# Minibinder variants against a stramenopile secondary thiamine-phosphate synthase enzyme

A loop tryptophan was the most distinctive residue of the site on the target, a secondary thiamine-phosphate synthase enzyme from Stramenopiles. The binder was a 64-residue miniprotein with three helices. Nothing was measured in the laboratory: all structures and outcomes were computed predictions.

Target sequence: MSGLRTGASAWFQKEITLKAPSRGFHLVTDEVYKQIPEIRHFSVGTATLFVKHTSASLSLNENCDPDVRIDMEGAMNRIVPESWNREFFRHTMEGDDDMPAHIKSTLIGASITVPVSNGKFNLGTWQGIYLCEHRDVGGWGNGHNRKIVVTINGLATT

Starting binder: SSEEEKERKKLKKKILKIFREEVGKDMGKAEYRYNYRKAKRLSNKLSAKDLRAMLKNLEFKYDA

In silico complex, binder last:
Amino acid sequence: MSGLRTGASAWFQKEITLKAPSRGFHLVTDEVYKQIPEIRHFSVGTATLFVKHTSASLSLNENCDPDVRIDMEGAMNRIVPESWNREFFRHTMEGDDDMPAHIKSTLIGASITVPVSNGKFNLGTWQGIYLCEHRDVGGWGNGHNRKIVVTINGLATT
Amino acid sequence: SSEEEKERKKLKKKILKIFREEVGKDMGKAEYRYNYRKAKRLSNKLSAKDLRAMLKNLEFKYDA
């Protein structure tokens, strides 16, 4: 009973753009909040974030020590080495980082689900949202823009 | 640098204060001890830039 709230259901959906300045794991919690101020209107609910790309991922992980993100990138490159392009990959025409990025995208996943409480993501003390950029610096050297669909469903405050 | 170390000390004090006053309110003794020790260890490791980010996040999460 203590966790039960009742009222009208609300749905919110917005496509946002997150920028990854480089290949690697990026803490993006603050930027997500900046782009979806509408989250403040939900007293309890569920948020789903979904990346609309096949060479980037989303995850929930440690939000304080940047070494965690550095080591995550180093480890992923050892798990899915670019040397496989010369061993057995058939998808090789878009650079050495491309097929590994597809694999990393599948291994980590394209979506996350985050509880919403009192207008905020109900994250642990040490937990934040990562944009996981698997491709090397793109186009004009300015990194990659990644489209993320945010869907929130829950009990709205008035 | 000496300036960064002075700022780091100020940030550490603020961060640990939030842990004592806000973060620990709903924790058992063992859980609080774990989280306080982690905050202290991170405060001794991280640069002033990263401590500013940590403090901002804690202030937002705990309305401090």

Initially, binder residues F19, N35, K38, A39, L42 and M54 surrounded that tryptophan, target W126. Binder helix 2 also formed salt bridges to target E62, D65 and D67, while helix 3 reached target D30, Y33, K120 and T125. All mutations were in the binder.

## 1. F60->L

Versus the running best, here the starting design, F60->L was predicted to bind worse. In helix 3, the phenylalanine had rested against target Y33 and K120, with a backbone hydrogen bond to the latter. Leucine kept only Y33, although binder K61 picked up a backbone bond to target K120. The smaller side chain probably could not span the patch.

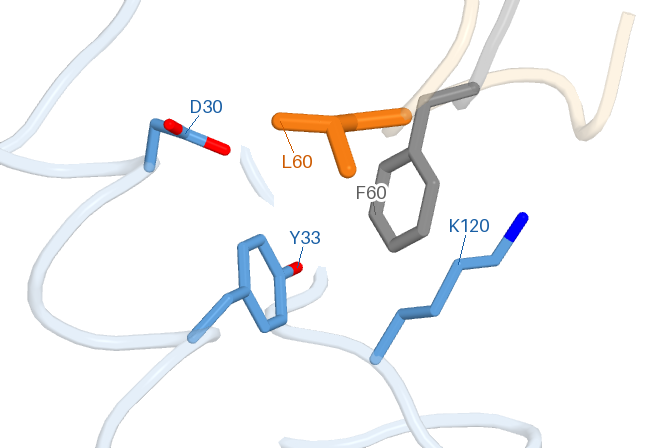
F60->L near target D30, Y33 and K120, with the old side chain gray, the new one orange and target residues blue. In every panel, a dashed line is a polar contact in that particular model; some don't hold up in repeat predictions, and the text doesn't count them.

## 2. M54->F

The modeled mutation was M54->F, and it appeared to enhance binding. This helix 3 position kept target C64 and W126 and added N63, suggesting that a broad ring filled the space better than methionine. Binder V23 also reached target T125, and binder L46 reached target C64. The variant became the running best.

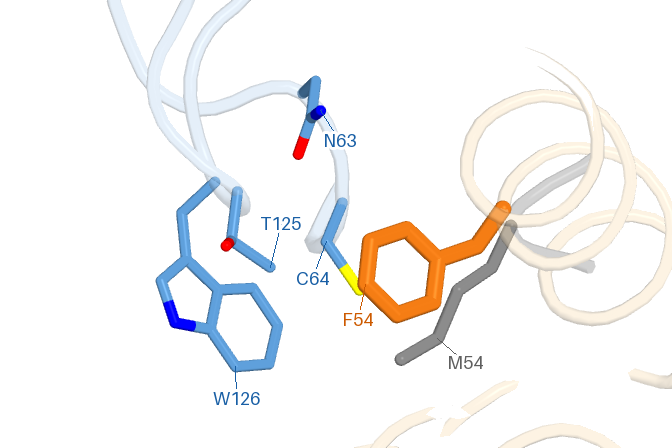
M54->F beside target N63, C64, T125 and W126.

## 3. F19->R and F60->T

Following F19->R and F60->T, the binder was predicted to bind far more weakly. Binder F19, in helix 1, had lain against target T125 and W126, and binder F60 against target Y33 and K120. The variant could not be placed reliably, so its contacts were unknown. Losing aromatic packing was a plausible cause, but neither mutation was isolated.

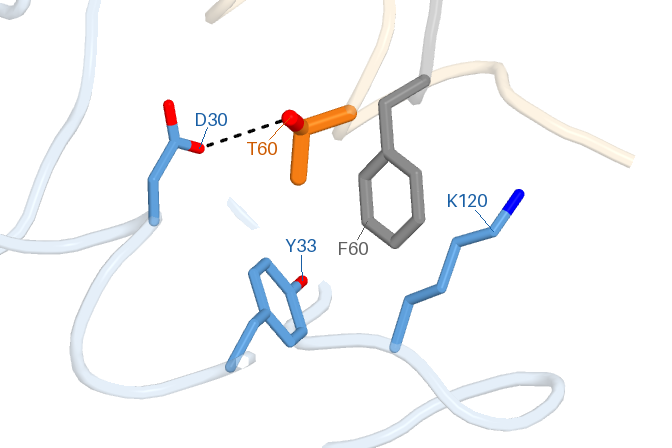
F60->T with target D30, Y33 and K120.

## 4. L46->V

Against the running best, L46->V was predicted to bind better. This loop residue shifted from target C64 and D65 to D65 and P66, and binder K45 regained its packing against target D65. The shorter, branched side chain may have let the loops fit more closely. The mutation was carried forward.

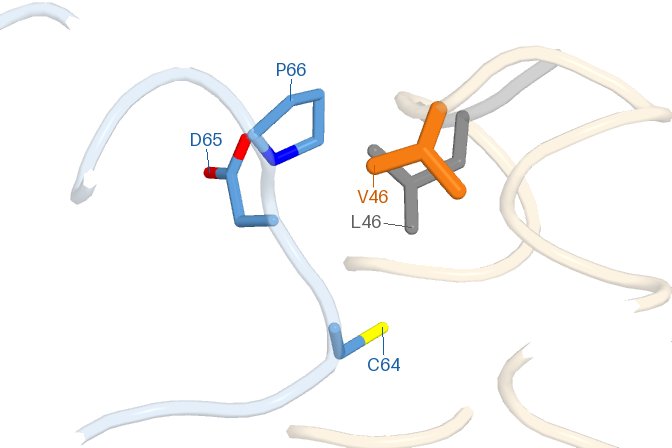
L46->V beside target C64, D65 and P66.

## 5. L58->F and Y62->P

Modeled together, L58->F and Y62->P appeared to impair binding severely. In helix 3, position 58 only grazed target T125 with either side chain. The tyrosine's hydrogen bond to T125 gave way to a marginal proline contact with target R40, and binder F60 and K61 lost hydrogen bonds to target K120 and L123. Proline, which lacks an amide hydrogen, may have distorted the helix end, though L58->F could have contributed.

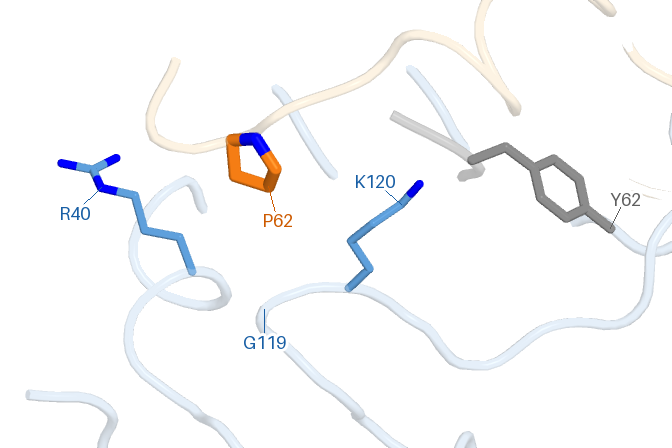
Y62->P with target R40, G119 and K120, the old binder laid onto the new pose.

## 6. N35->F

After N35->F, predicted binding was much weaker. The helix 2 asparagine had hydrogen-bonded to target W126, whereas phenylalanine merely leaned against it, and binder V23 lost target T125. This side of the tryptophan seemed to prefer a polar partner to hydrophobic bulk.

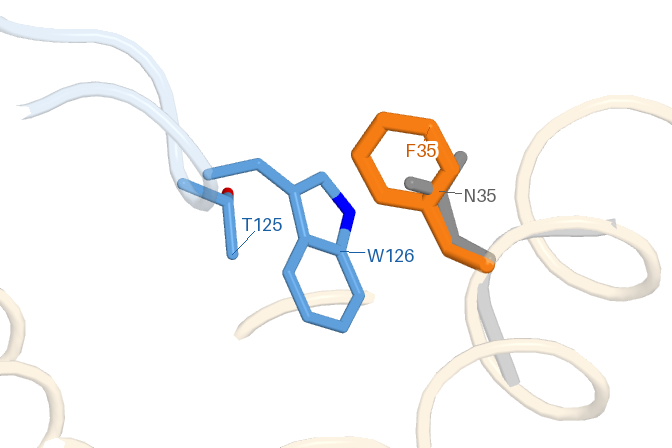
N35->F beside target T125 and W126.

## 7. E22->H

Versus the running best, E22->H was predicted to bind about equally well. Neither side chain at this helix 1 position made a lasting target contact, consistent with the neutral result. The mutation was not kept.

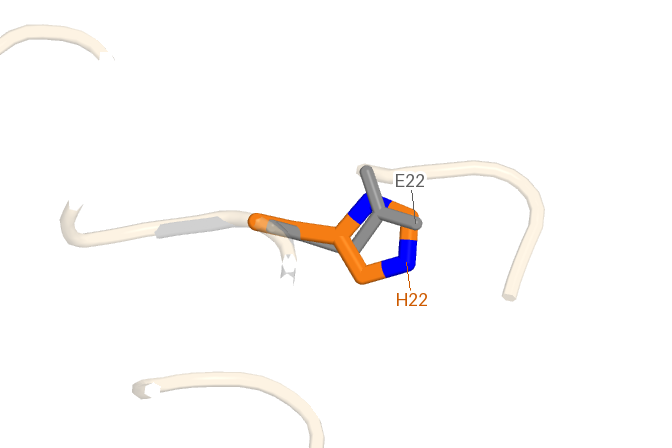
E22->H, with no target residue close enough to draw.

## 8. K40->V

This variant modeled K40->V, which appeared to leave binding essentially unaffected. Although on helix 2, neither lysine nor valine engaged the target steadily, so removing the charge cost no interface salt bridge. The running best stood.

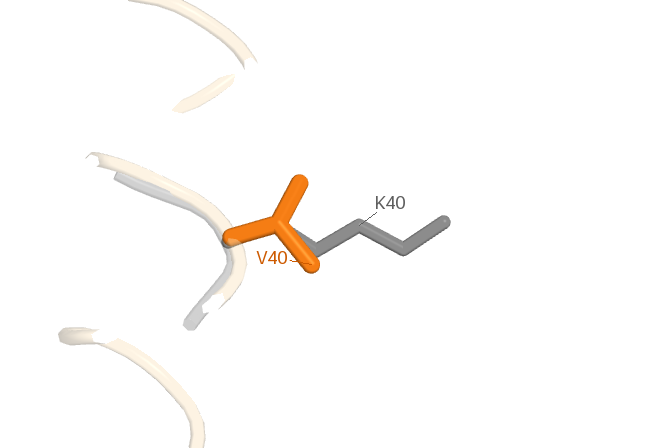
K40->V, with no target residue within drawing range.

## 9. V23->A and F54->E

Following V23->A and F54->E, the binder was expected to bind more weakly. Alanine in helix 1 no longer reached target T125. Glutamate still touched target C64 and W126 and hydrogen-bonded to N63, but placed a charge against largely nonpolar groups. Either change could have been responsible, and both were dropped.

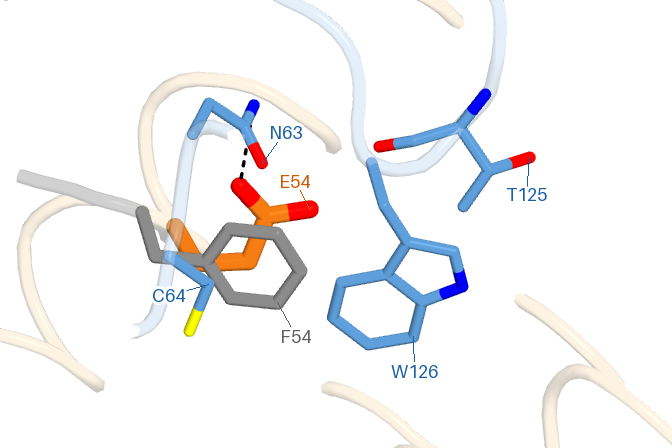
F54->E beside target N63, C64, T125 and W126.

## 10. S47->P and A53->G

Compared with the running best, the variant with S47->P and A53->G was predicted to bind better. The loop serine had made no steady contact, whereas proline settled against target P66, and binder D50 gained a salt bridge to target R69. Position 53, in helix 3, stayed out of contact. Proline may have added nonpolar packing and stiffened the loop, but its share was not isolated. Both mutations were carried forward.

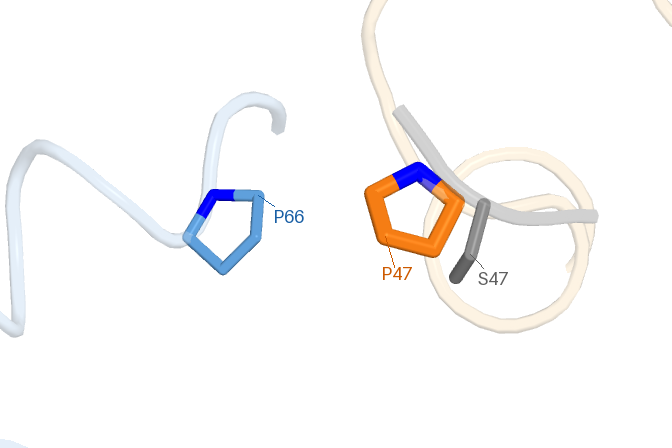
S47->P beside target P66.

## 11. F54->Q and F60->M

The modeled pair F54->Q and F60->M appeared to impair binding greatly. Glutamine retained target C64 but lost N63 and W126. Methionine still met target Y33 and K120, without the backbone hydrogen bond. Flexible chains seemed poor substitutes for the rings, though the cost of each was unresolved.

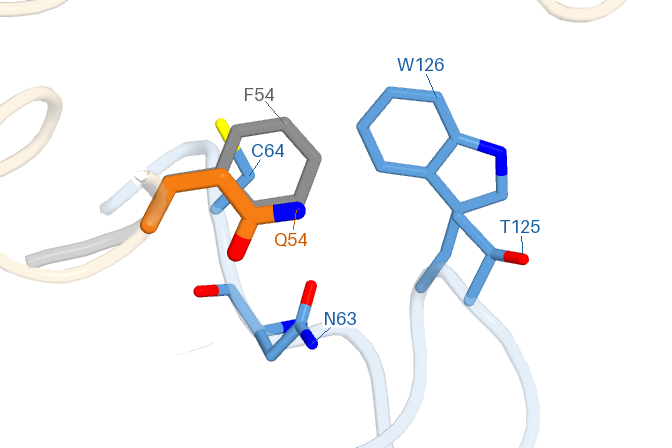
F54->Q with target N63, C64, T125 and W126.

## 12. R8->K and N35->H

With R8->K and N35->H, computed binding was weaker. Position 8, in helix 1, had no stable target contact before or after. Histidine preserved the hydrogen bond to target W126, but nearby binder K38 lost its salt bridge to target E62. Whether that loss caused the decline was unclear.

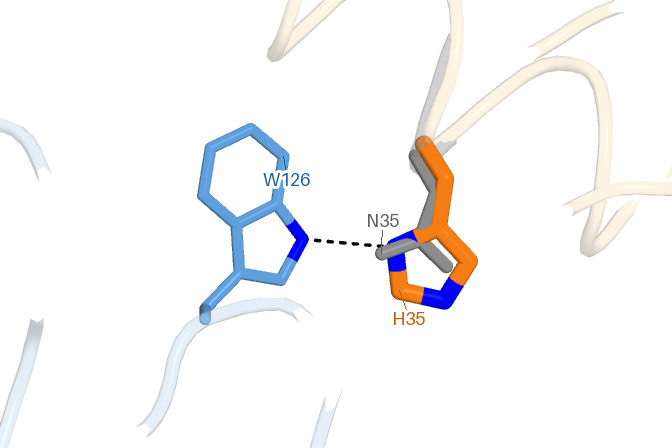
N35->H beside target W126.

## 13. Y32->R and N35->H

Versus the running best, Y32->R with N35->H was predicted to bind about as well. Position 32, in helix 2, remained off the interface. Histidine again bonded to target W126, and the bridge to target E62 again disappeared, so its loss did not always carry a net penalty. The contacts did not explain the difference from variant 12. Neither mutation was retained.

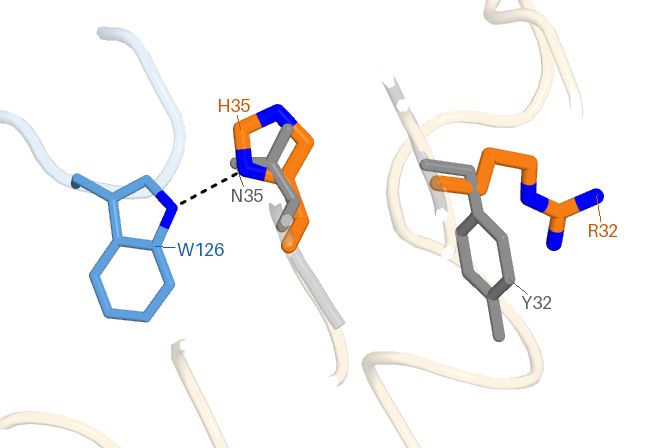
N35->H and Y32->R with target W126.

## 14. L42->G

The mutation modeled here was L42->G, and it appeared to impair binding sharply. From helix 2, leucine had touched target C64, D65 and W126, linking the site's loops. Glycine held none of them. It probably left a cavity and may also have loosened the helix.

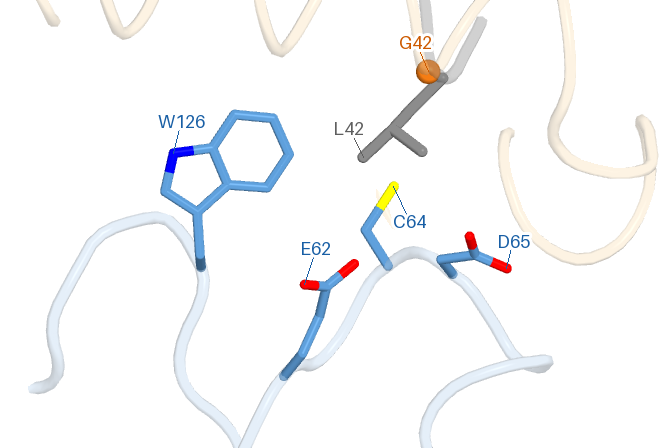
L42->G with target E62, C64, D65 and W126.

## 15. F19->Y and V46->A

Following F19->Y and V46->A, predicted binding was far weaker. The phenylalanine had contacted target T125 and W126, and the valine target D65 and P66. No trustworthy arrangement of the new complex emerged. A poorly accommodated hydroxyl, reduced loop packing or both might have been responsible.

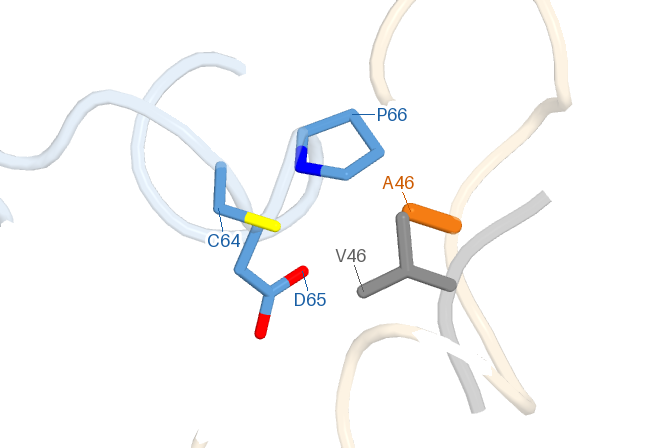
V46->A with target C64, D65 and P66.

## 16. F54->K

Relative to the running best, F54->K was predicted to bind worse. Lysine kept contact with target N63, C64 and W126 and added hydrogen bonds to N63 and the T125 backbone. However, binder V23 and K61 no longer rested on target T125, and binder K38 lost its bridge to target E62. The new bonds apparently did not compensate for replacing a ring with a charge.

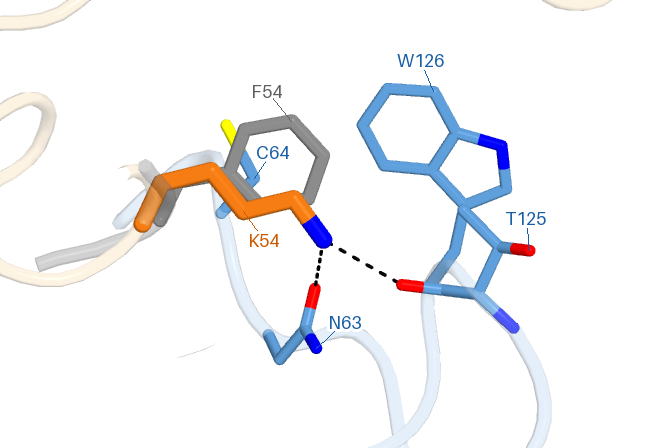
F54->K beside target N63, C64, T125 and W126.

## 17. F54->E

Modeled alone, F54->E appeared to impair binding severely. As in variant 9, glutamate hydrogen-bonded to target N63 and touched C64 and W126. Binder V23, K61 and Y62 all lost their contacts with target T125. The mutation was thus harmful by itself in this background, perhaps because it partly buried a carboxylate near an already acidic target loop.

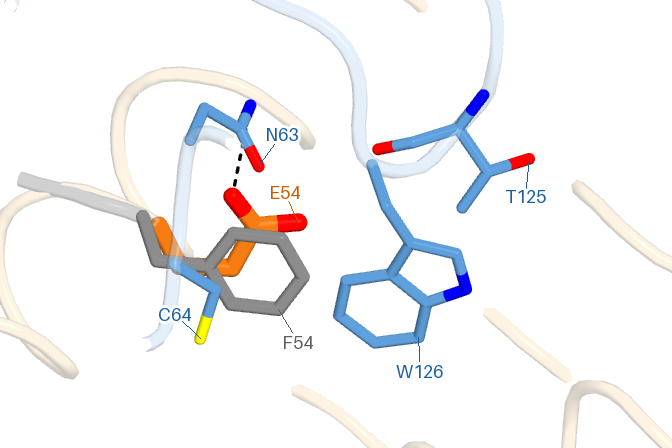
F54->E with target N63, C64, T125 and W126.

## The final design and the target's preferences

Variant 10 was the overall best, carrying L46->V, S47->P, A53->G and M54->F. It was predicted to bind far better than the start, with a confidently modeled interface.

Final binder: SSEEEKERKKLKKKILKIFREEVGKDMGKAEYRYNYRKAKRLSNKVPAKDLRGFLKNLEFKYDA

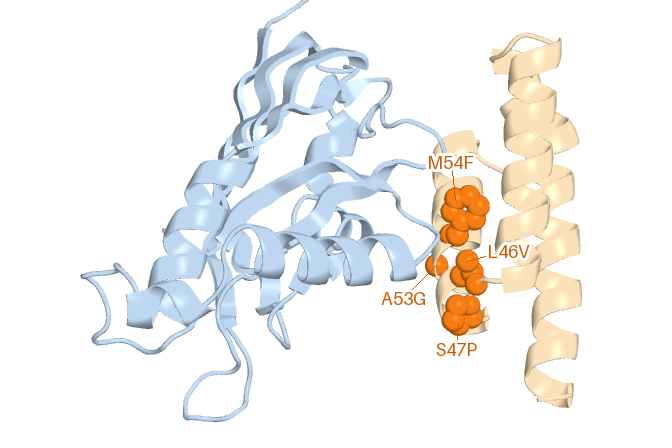
The final complex, with the target pale blue, the binder pale orange and side chains differing from the start as orange spheres.

The predictions favored a hydrophobic cluster around target W126, with phenylalanine at binder position 54, leucine at 42 and a compact hydrogen-bonding partner, preferably asparagine, at 35. Binder F19 belonged to this cluster, though it was never mutated alone. They also favored binder F60 against target Y33 and K120, and binder V46 and P47 (the latter tested only with G53) against target P66. Salt bridges from binder K38, K45, D50, K56 and D63 complemented the target's charges, while binder positions 22 and 40 tolerated the substitutions tried.

The predictions disfavored a charge at binder position 54, phenylalanine at 35, smaller side chains at 42 or 60 and, less certainly, proline at 62.